Designing a nanobody against a YmaF family protein

How does a binder hold on to a surface that mixes polar strands, glycine-rich loops and scattered hydrophobic side chains? This site on a YmaF family protein from Eubacteriales offers backbone for hydrogen bonding and patches for nonpolar contact, and a nanobody has to fit both at once. All structures and effects here come from a prediction model, so real binding may differ.

Target sequence: MPNSINDVSQSKQQLKCTGTQTHVHEFEQSTKLAEEGDDRHNHRVAGVTSEVIPIPGTNNHVHAILSNTDFLDHHHEIGVTTGPNIPIPGTNKHVHVVSGATTIDDGHNHNFLFTTQIDSPLV

Starting nanobody: EVKLVESGGGLVQPGGSLRLSCAASGSLDSLSWVGWYRQTPGKQRDLVADITRNGLTYYGDSVKGRFTISRDNTKNTVYLQMNSLKPEDTAVYYCYGLELNGNLYWGQGTQVTVSS

The two are predicted to dock like this:
């Protein structure tokens, strides 16, 4: 009786970029606040995503973000994968939701939640 | 490492309802994006619904207003409530999860058949 139905045939894979130019998204956002009292602050981040990272088996994709926040008397890094694309109705454009937390520096980190700007191929 | 197992599929008449469950073997908190895709034979998987760890949801156009995604981190489970089912909703439904570091996980799928 075949009983391998519950084996590791479920899949896990590391998504990665194709290495060709496709499209990217610009972004700019303040992180959420951290710490208390006179130490309470946020950081700002701006940058450009990686090229498309396909989600195999679908017509969908994500992007990687590797960026530094602005410098106050310290800074943080952001290293995350975006969510899948979110089409903008009535257009051929889309955005991605970006959620996560910065790296820890100076004993804390910052949460963030934002969307990218629309897809921007070089024209 | 996370493994995803879907359940709750079956045969239902048009206009009926089903609730799909996706149980995670690891912590659901490690998945920043969790959702459902569906696939008919010979086609790629199409987005049905997504939910973030923070509770933001997104739905494919064909299911918006009829399907509701939710996640329960204490039970390590994601749910898809499917109402007002149509024959066009017939497909294999796959749960998926995406970690912030780019690791993608798929379940084995559960068949949903909507037929009179």
């Amino acid at each position: 009786m075949p009983n391998s139905i519950n084996d590791v045939s479920q899949s896990k894979q590391q998504l990665k970029c194709t290495g060709t130019q496709t499209h990217v998204h610009e972004f700019e956002q303040s992180t959420k606040l951290a710490e208390e009292g006179d130490d309470r602050h946020n950081h700002r981040v701006a940058g450009v995503t990686s090229e498309v990272i396909p989600i195999p088996g679908t017509n969908n994709h994500v992007h990687a973000i590797l960026s530094n926040t602005d410098f106050l008397d310290h800074h943080h890094e952001i290293g995350v994968t975006t969510g899948p694309n979110i089409p903008i109705p009535g257009t051929n454009k889309h955005v991605h939701v970006v959620s996560g937390a910065t790296t820890i520096d100076d004993g804390h980190n910052h949460n963030f939640l934002f969307t990218t700007q629309i897809d921007s191929p070089l024209v | 490492e996370v493994k995803l197992v879907e359940s709750g599929g079956g045969l239902v008449q048009p206009g009926g309802s089903l609730r799909l469950s996706c149980a995670a073997s690891g912590s659901l908190d490690s998945l920043s994006w969790v959702g459902w895709y569906r696939q008919t034979p010979g086609k790629q998987r199409d987005l049905v619904a997504d939910i973030t760890r923070n509770g933001l949801t997104y739905y494919g156009d064909s299911v918006k207003g009829r399907f509701t995604i939710s996640r329960d981190n204490t039970k390590n489970t994601v749910y898809l409530q499917m109402n007002s089912l149509k024959p066009e909703d017939t497909a294999v439904y796959y749960c998926y999860g995406l970690e912030l570091n780019g690791n993608l996980y798929w379940g084995q799928g559960t068949q949903v058949t909507v037929s009179s």

Numbering runs sequentially along each chain, not by an antibody scheme. At the start, the nanobody's CDR3 loop pairs its backbone with the target's Gln13, Leu15 and Thr81. CDR1 and CDR2 lie near the target's Pro84 and Val97, and the framework meets its loop from Gly57 to Asn60. Every substitution is in the nanobody, and each trial is made from and compared with the template, the best design so far.

What happens with Tyr58 to His in CDR2, plus Tyr96 to Arg and Asn103 to Asp in CDR3? Predicted affinity is much lower. In the template, these residues respectively touch the target's Ile86, graze its Pro84 and rest against its Lys12. Aspartate might seem a natural partner for lysine, but the variant cannot be placed reliably, so its contacts cannot explain the result.

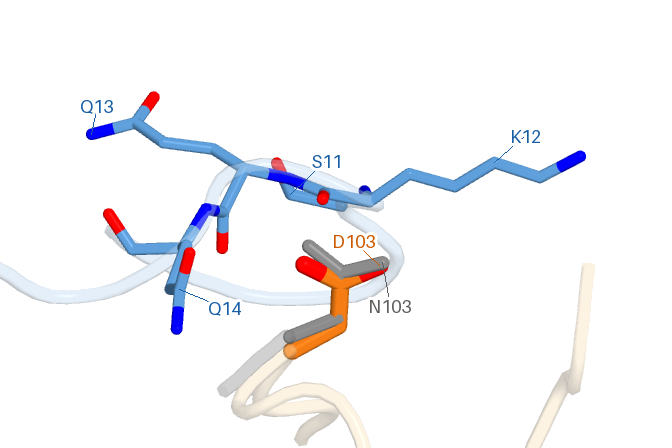
Asn103 to Asp near the target's Ser11 to Gln14, with the old side chain gray, the new one orange and target residues blue. Throughout, dashed lines are the polar contacts of just the one model drawn; only those that persist from model to model count as bonds in the text.

How does CDR2 respond to Asp50 to Met, Asn54 to Gln and Tyr58 to Leu? The set is predicted to impair binding. Methionine makes fuller contact with the target's Pro84, and leucine still touches its Ile86. The longer amide at 54 trades a hydrogen bond with the target's Ser99 for one with its Phe112 backbone, while the nanobody's Tyr37 loses its bond to the target's Asn60. No single cause stands out.

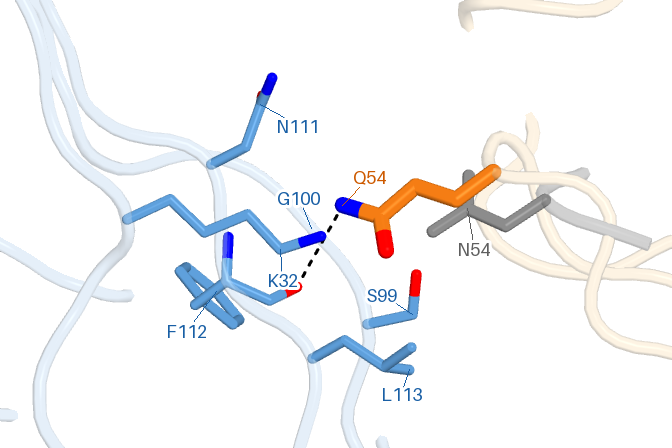
Asn54 to Gln near the target's Ser99, Phe112 and Leu113.

What about Asn54 to Val alone? Predicted affinity is essentially unchanged. Valine cannot make the hydrogen bond to the target's Ser99 and only brushes that residue and Leu113. The bond probably contributes little, as is common where water can take its place.

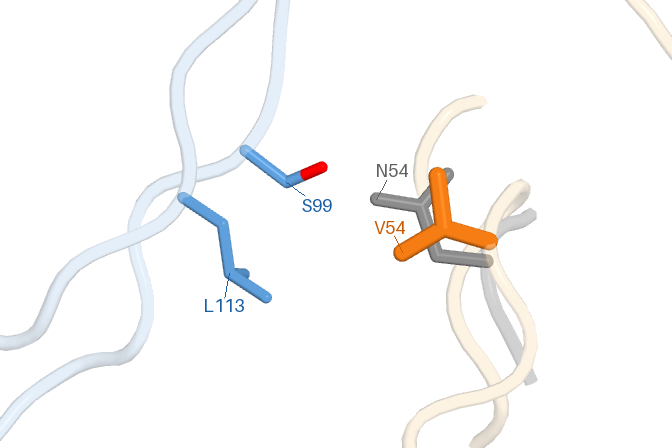
Asn54 to Val beside the target's Ser99 and Leu113.

What follows from Tyr58 to Asn in CDR2 with Leu100 to Lys in CDR3? The pair is predicted to improve binding and becomes the template. Asparagine retains only slight contact with the target's Ile86. Lysine loses leucine's contact with the target's Gly100 but still touches its Val80 and keeps the backbone bonds to its Thr81. The contacts do not explain the gain, though polar residues may suit these positions if they are partly exposed.

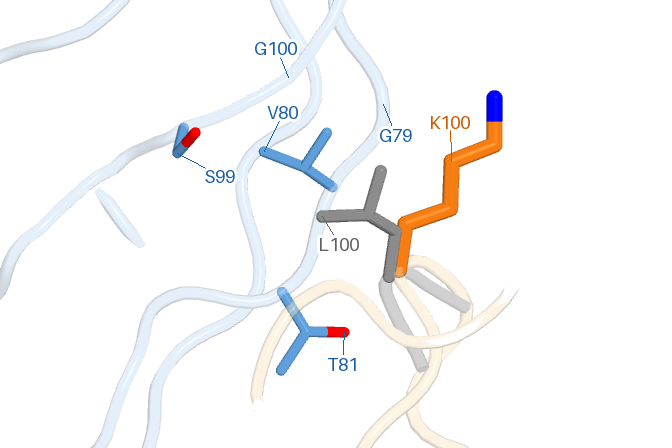
Leu100 to Lys near the target's Val80, Thr81 and Gly100.

How does CDR3 take Tyr96 to Arg, Leu98 to His and Glu99 to Met? The calculation strongly disfavors them. The original residues make only glancing contacts, Leu98 with a largely nonpolar patch that includes the target's Leu15 and Val62. No dependable arrangement emerges for the variant. Both trials with Arg96 end this way, which casts suspicion on it without isolating it.

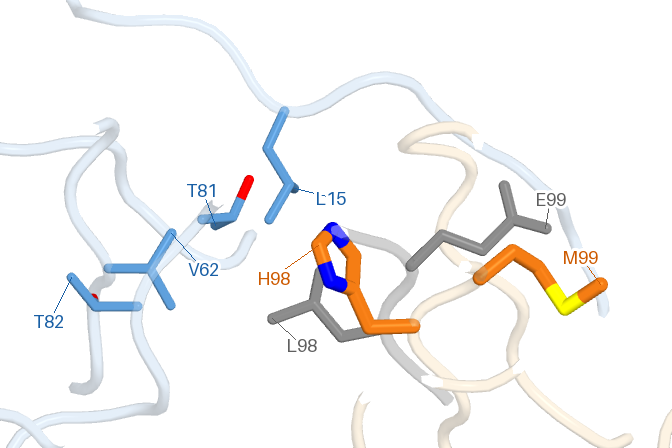
Leu98 to His and Glu99 to Met, laid onto the earlier design's pose, near the target's Leu15, Val62, Thr81 and Thr82.

What is the effect of Asn103 to Gln and Tyr105 to Asp in CDR3? The predicted effect is negative. Both original residues lie against the target's Lys12. Aspartate forms a salt bridge with it, while glutamine barely reaches it. An exposed ion pair may be poor compensation for an aromatic ring along the lysine's hydrocarbon stem, although either substitution could be responsible.

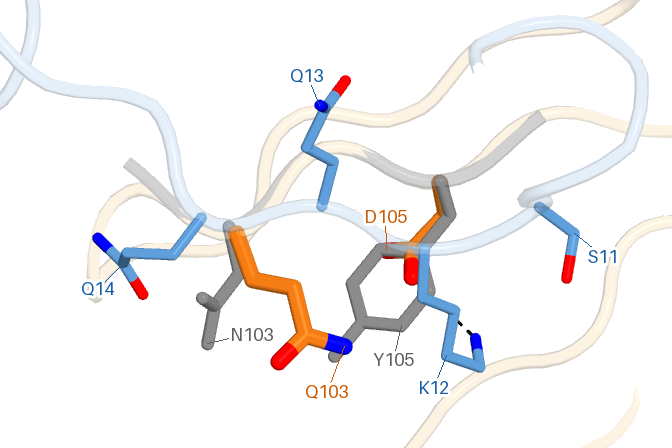
Asn103 to Gln and Tyr105 to Asp around the target's Lys12.

How do Gly102 to His and Tyr105 to Phe fare in the same loop? They are expected to hurt. Phenylalanine keeps the contact with the target's Lys12. Histidine preserves glycine's backbone bonds, touches the target's Leu15, Ala64 and Thr81, and adds a hydrogen bond to Thr81. However, the nanobody's Leu104 loses side-chain contact with the target's Gln13, so the added bulk may shift the loop.

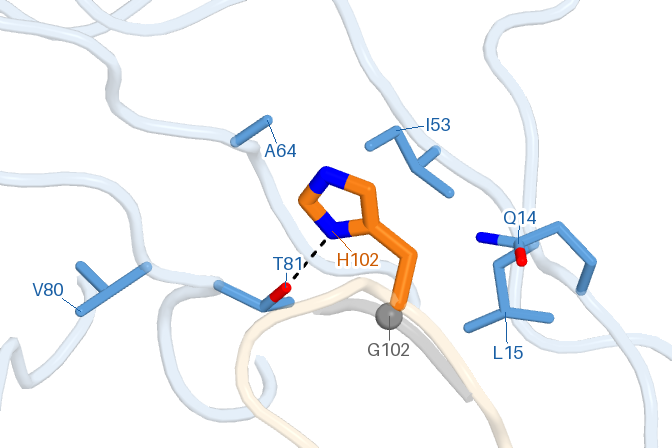
Gly102 to His among the target's Leu15, Ala64 and Thr81.

What about Trp33 to Tyr in CDR1, with Glu99 to Pro and Leu104 to Phe in CDR3? Predicted affinity is lower. Tyrosine gains hydrogen bonds to the target's backbone at Gly83, Val97 and Ser99, and phenylalanine trades side-chain contact with the target's Gln13 for Ile55. Proline makes no lasting contact, and the neighboring Lys100 and Asn101 each lose a backbone hydrogen bond to the target. Its rigid ring may distort CDR3.

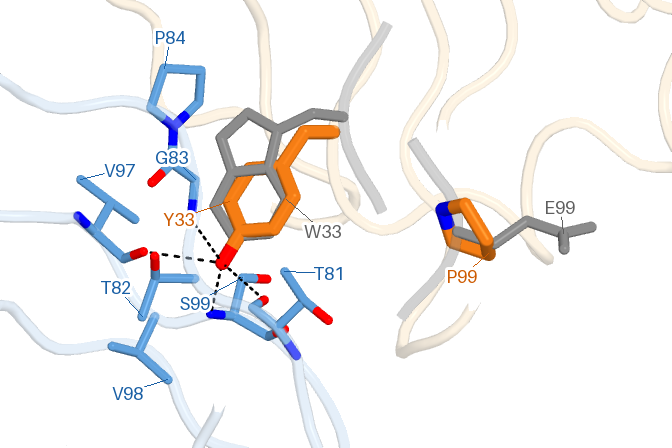
Trp33 to Tyr and Glu99 to Pro near the target's Thr81 to Pro84 and Val97 to Ser99.

And Trp33 to Phe on its own? This is expected to help, and it joins the template. The smaller ring gives up the target's Pro84 but keeps its Thr82, Gly83 and Val97. Meanwhile the nanobody's Thr52, Leu56 and Leu98 gain contact with the target's Ser99, Leu113 and Thr81, respectively. A compact ring plausibly lets the surrounding loops settle closer.

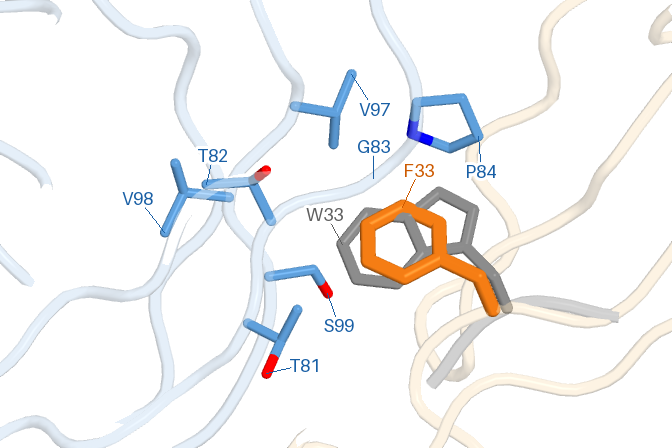
Trp33 to Phe beside the target's Thr82, Gly83, Pro84 and Val97.

What does Gly102 to Pro do in CDR3? It is predicted to impair binding. Proline touches the target's Leu15 and Thr81 and keeps the backbone bond to Leu15, but the one to Thr81 disappears, as does the bond from the nanobody's Asn101 to the target's Gln14. Proline lacks an amide hydrogen and restricts the backbone, which probably suits this turn poorly.

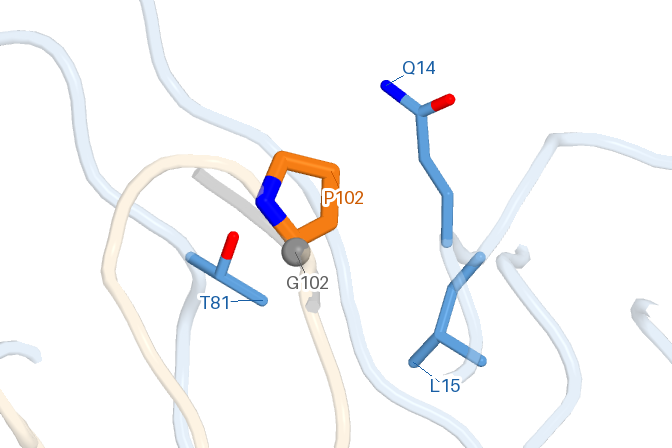
Gly102 to Pro near the target's Gln14, Leu15 and Thr81.

What comes of Phe33 to Ile in CDR1? Predicted affinity is far lower. The ring's contacts with the target's Thr82, Gly83 and Val97 give way to faint ones with Gly83 and Pro84, and new framework hydrogen bonds do not compensate. Hydrophobicity alone seems insufficient: a short, branched side chain cannot lie across glycine as a flat ring can.

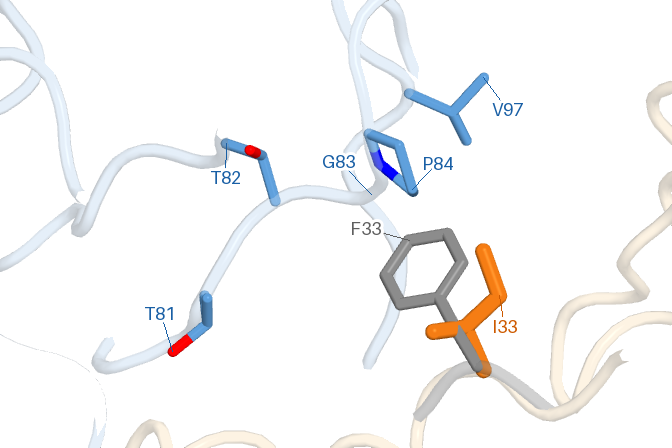
Phe33 to Ile near the target's Thr82, Gly83, Pro84 and Val97.

How does the calculation treat Tyr96 to Ile, Leu104 to Tyr and Tyr105 to Asn in CDR3? It strongly disfavors them. Isoleucine grazes the target's Ile55 instead of Pro84. Tyr104 extends leucine's contacts to the target's Gln14 and Pro56, and both it and Asn105 add hydrogen bonds along the target's Gln10 to Gln13 segment. Yet the nanobody's Phe33 slips from the target's Thr82, Gly83 and Val97 onto Pro84, suggesting that local gains come at the cost of the overall fit.

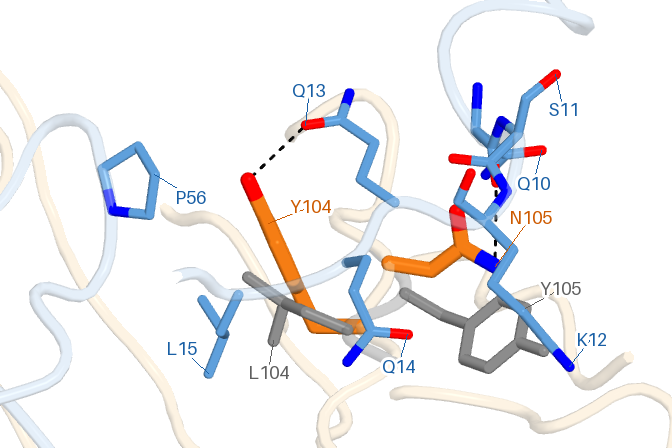
Leu104 to Tyr and Tyr105 to Asn near the target's Gln10 to Leu15 and Pro56.

What results from Leu98 to Ala and Asn103 to Val, also in CDR3? The predicted effect is strongly negative. Valine still meets the target's Lys12, but alanine no longer reaches its Thr81. The nanobody's Lys100 also loses its backbone bonds to that threonine and its contact with the target's Val80. Leucine may brace this part of the loop, though it is not tested alone.

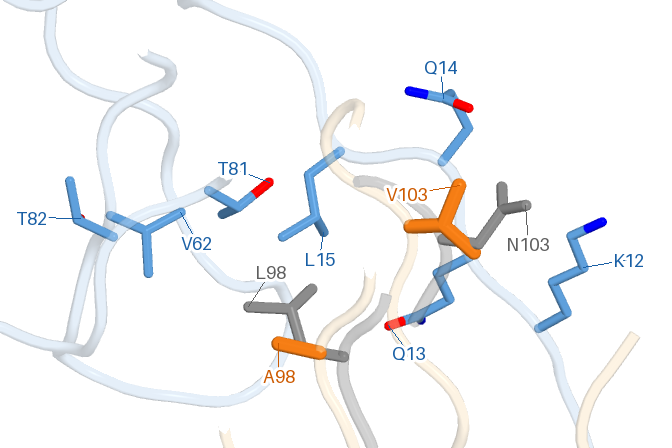
Leu98 to Ala and Asn103 to Val near the target's Lys12, Leu15, Val62 and Thr81.

What about Thr52 to Gly in CDR2 with Leu104 to Thr in CDR3? These are expected to hurt considerably. Glycine gives up contact with the target's Ser99. Threonine at 104 adds a hydrogen bond to the target's Gln13 backbone and still touches its Leu15, but loses leucine's packing against Gln13. Both substitutions remove nonpolar surface, which may account for the decline.

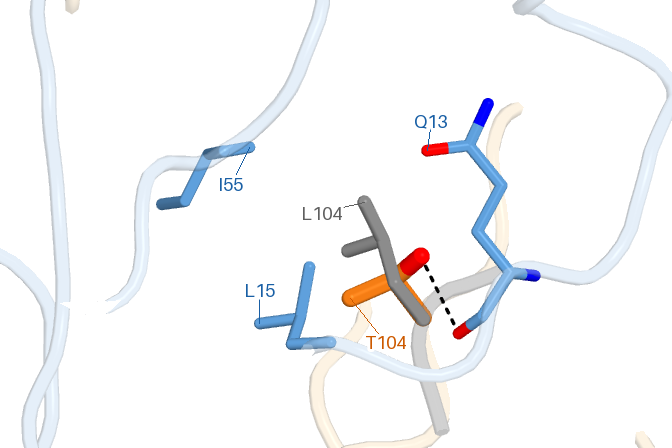
Leu104 to Thr near the target's Gln13, Leu15 and Ile55.

Where do Tyr96 to Phe and Lys100 to Ile in CDR3 lead? To lower predicted affinity. Phenylalanine loses tyrosine's faint contact with the target's Pro84. Isoleucine keeps the backbone bonds to the target's Thr81 and, like the original leucine, touches its Val80 and Gly100. Extra hydrophobic contact here may bring no benefit, but the missing hydroxyl at 96 could also matter.

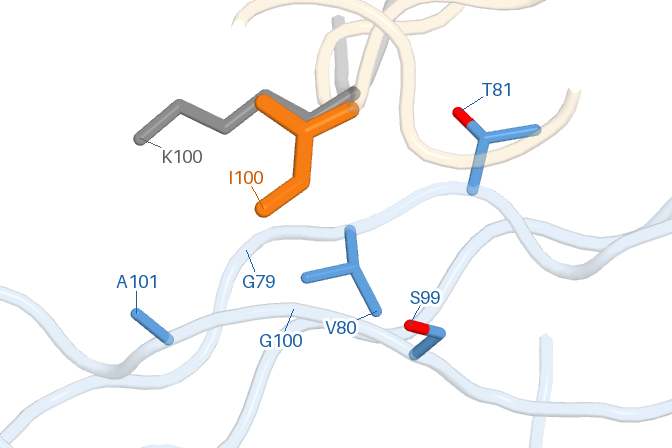
Lys100 to Ile near the target's Val80, Thr81 and Gly100.

What happens with Thr52 to Ile in CDR2, plus Lys100 to Ser and Gly102 to Ala in CDR3? The calculation favors the combination, and it becomes the template. Isoleucine exchanges the target's Ser99 for a hydrophobic partner, Leu113. Serine preserves lysine's contacts with the target's Val80 and Thr81. Alanine adds a methyl group against Thr81 while keeping both of glycine's backbone bonds. Any of the three may contribute.

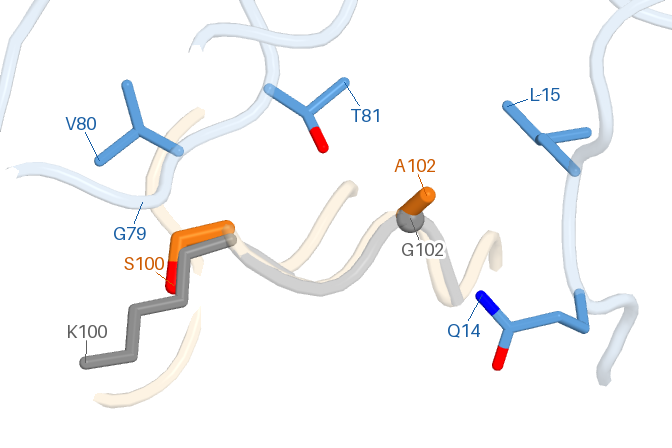
Lys100 to Ser and Gly102 to Ala near the target's Leu15, Val80 and Thr81.

How do Asp50 to Asn in CDR2 and Tyr105 to Glu in CDR3 fare? They are predicted to impair binding severely. Position 50 still only grazes the target's Pro84, and glutamate lies against its Lys12 as tyrosine did, without forming a salt bridge. Losing the ring may matter, but these similar contacts do not explain so large a drop.

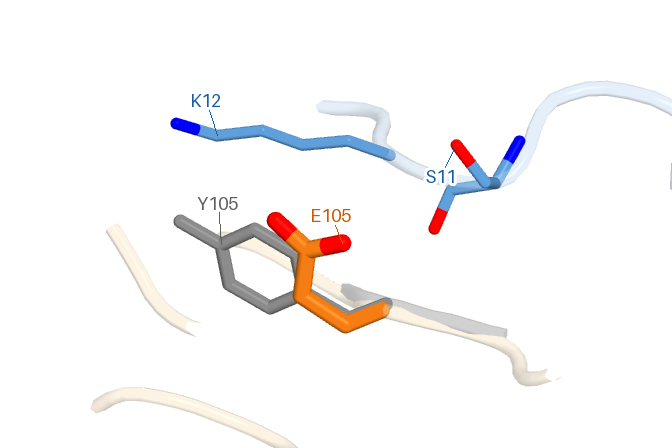
Tyr105 to Glu beside the target's Ser11 and Lys12.

The best design carries Phe33, Ile52, Asn58, Ser100 and Ala102. Its predicted affinity is much higher than that of the starting nanobody, and its interface is modelled with confidence.

Final nanobody: EVKLVESGGGLVQPGGSLRLSCAASGSLDSLSFVGWYRQTPGKQRDLVADIIRNGLTNYGDSVKGRFTISRDNTKNTVYLQMNSLKPEDTAVYYCYGLESNANLYWGQGTQVTVSS

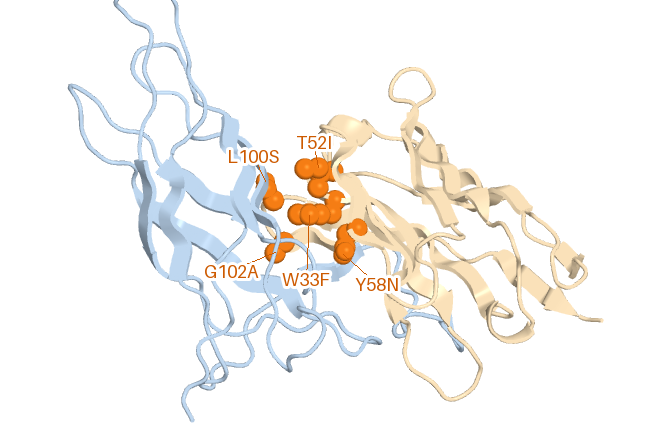
The whole final complex, with the target pale blue, the nanobody pale orange and side chains that differ from the start as orange spheres.

The predictions favor a binder whose backbone at 100, 102, 104 and 106 pairs with the target's Thr81, Leu15, Gln13 and Ser11, while framework residues Gln44 and Arg45 hold the target's Gly57 to Asn59 loop. The clearest side-chain preference is a compact aromatic ring at 33, over the target's Thr82, Gly83 and Val97. Evidence from combined substitutions supports a small residue at 102, polar ones at 58 and 100, isoleucine at 52 against the target's Leu113, leucines at 98 and 104, and tyrosines at 96 and 105. Position 54 accepts valine as readily as asparagine.

The calculation disfavors isoleucine at 33 and proline at 102, along with combinations that put arginine at 96 or acidic residues beside the target's Lys12. Added contacts tend not to pay when the backbone pairing or the seating of the ring at 33 is disturbed.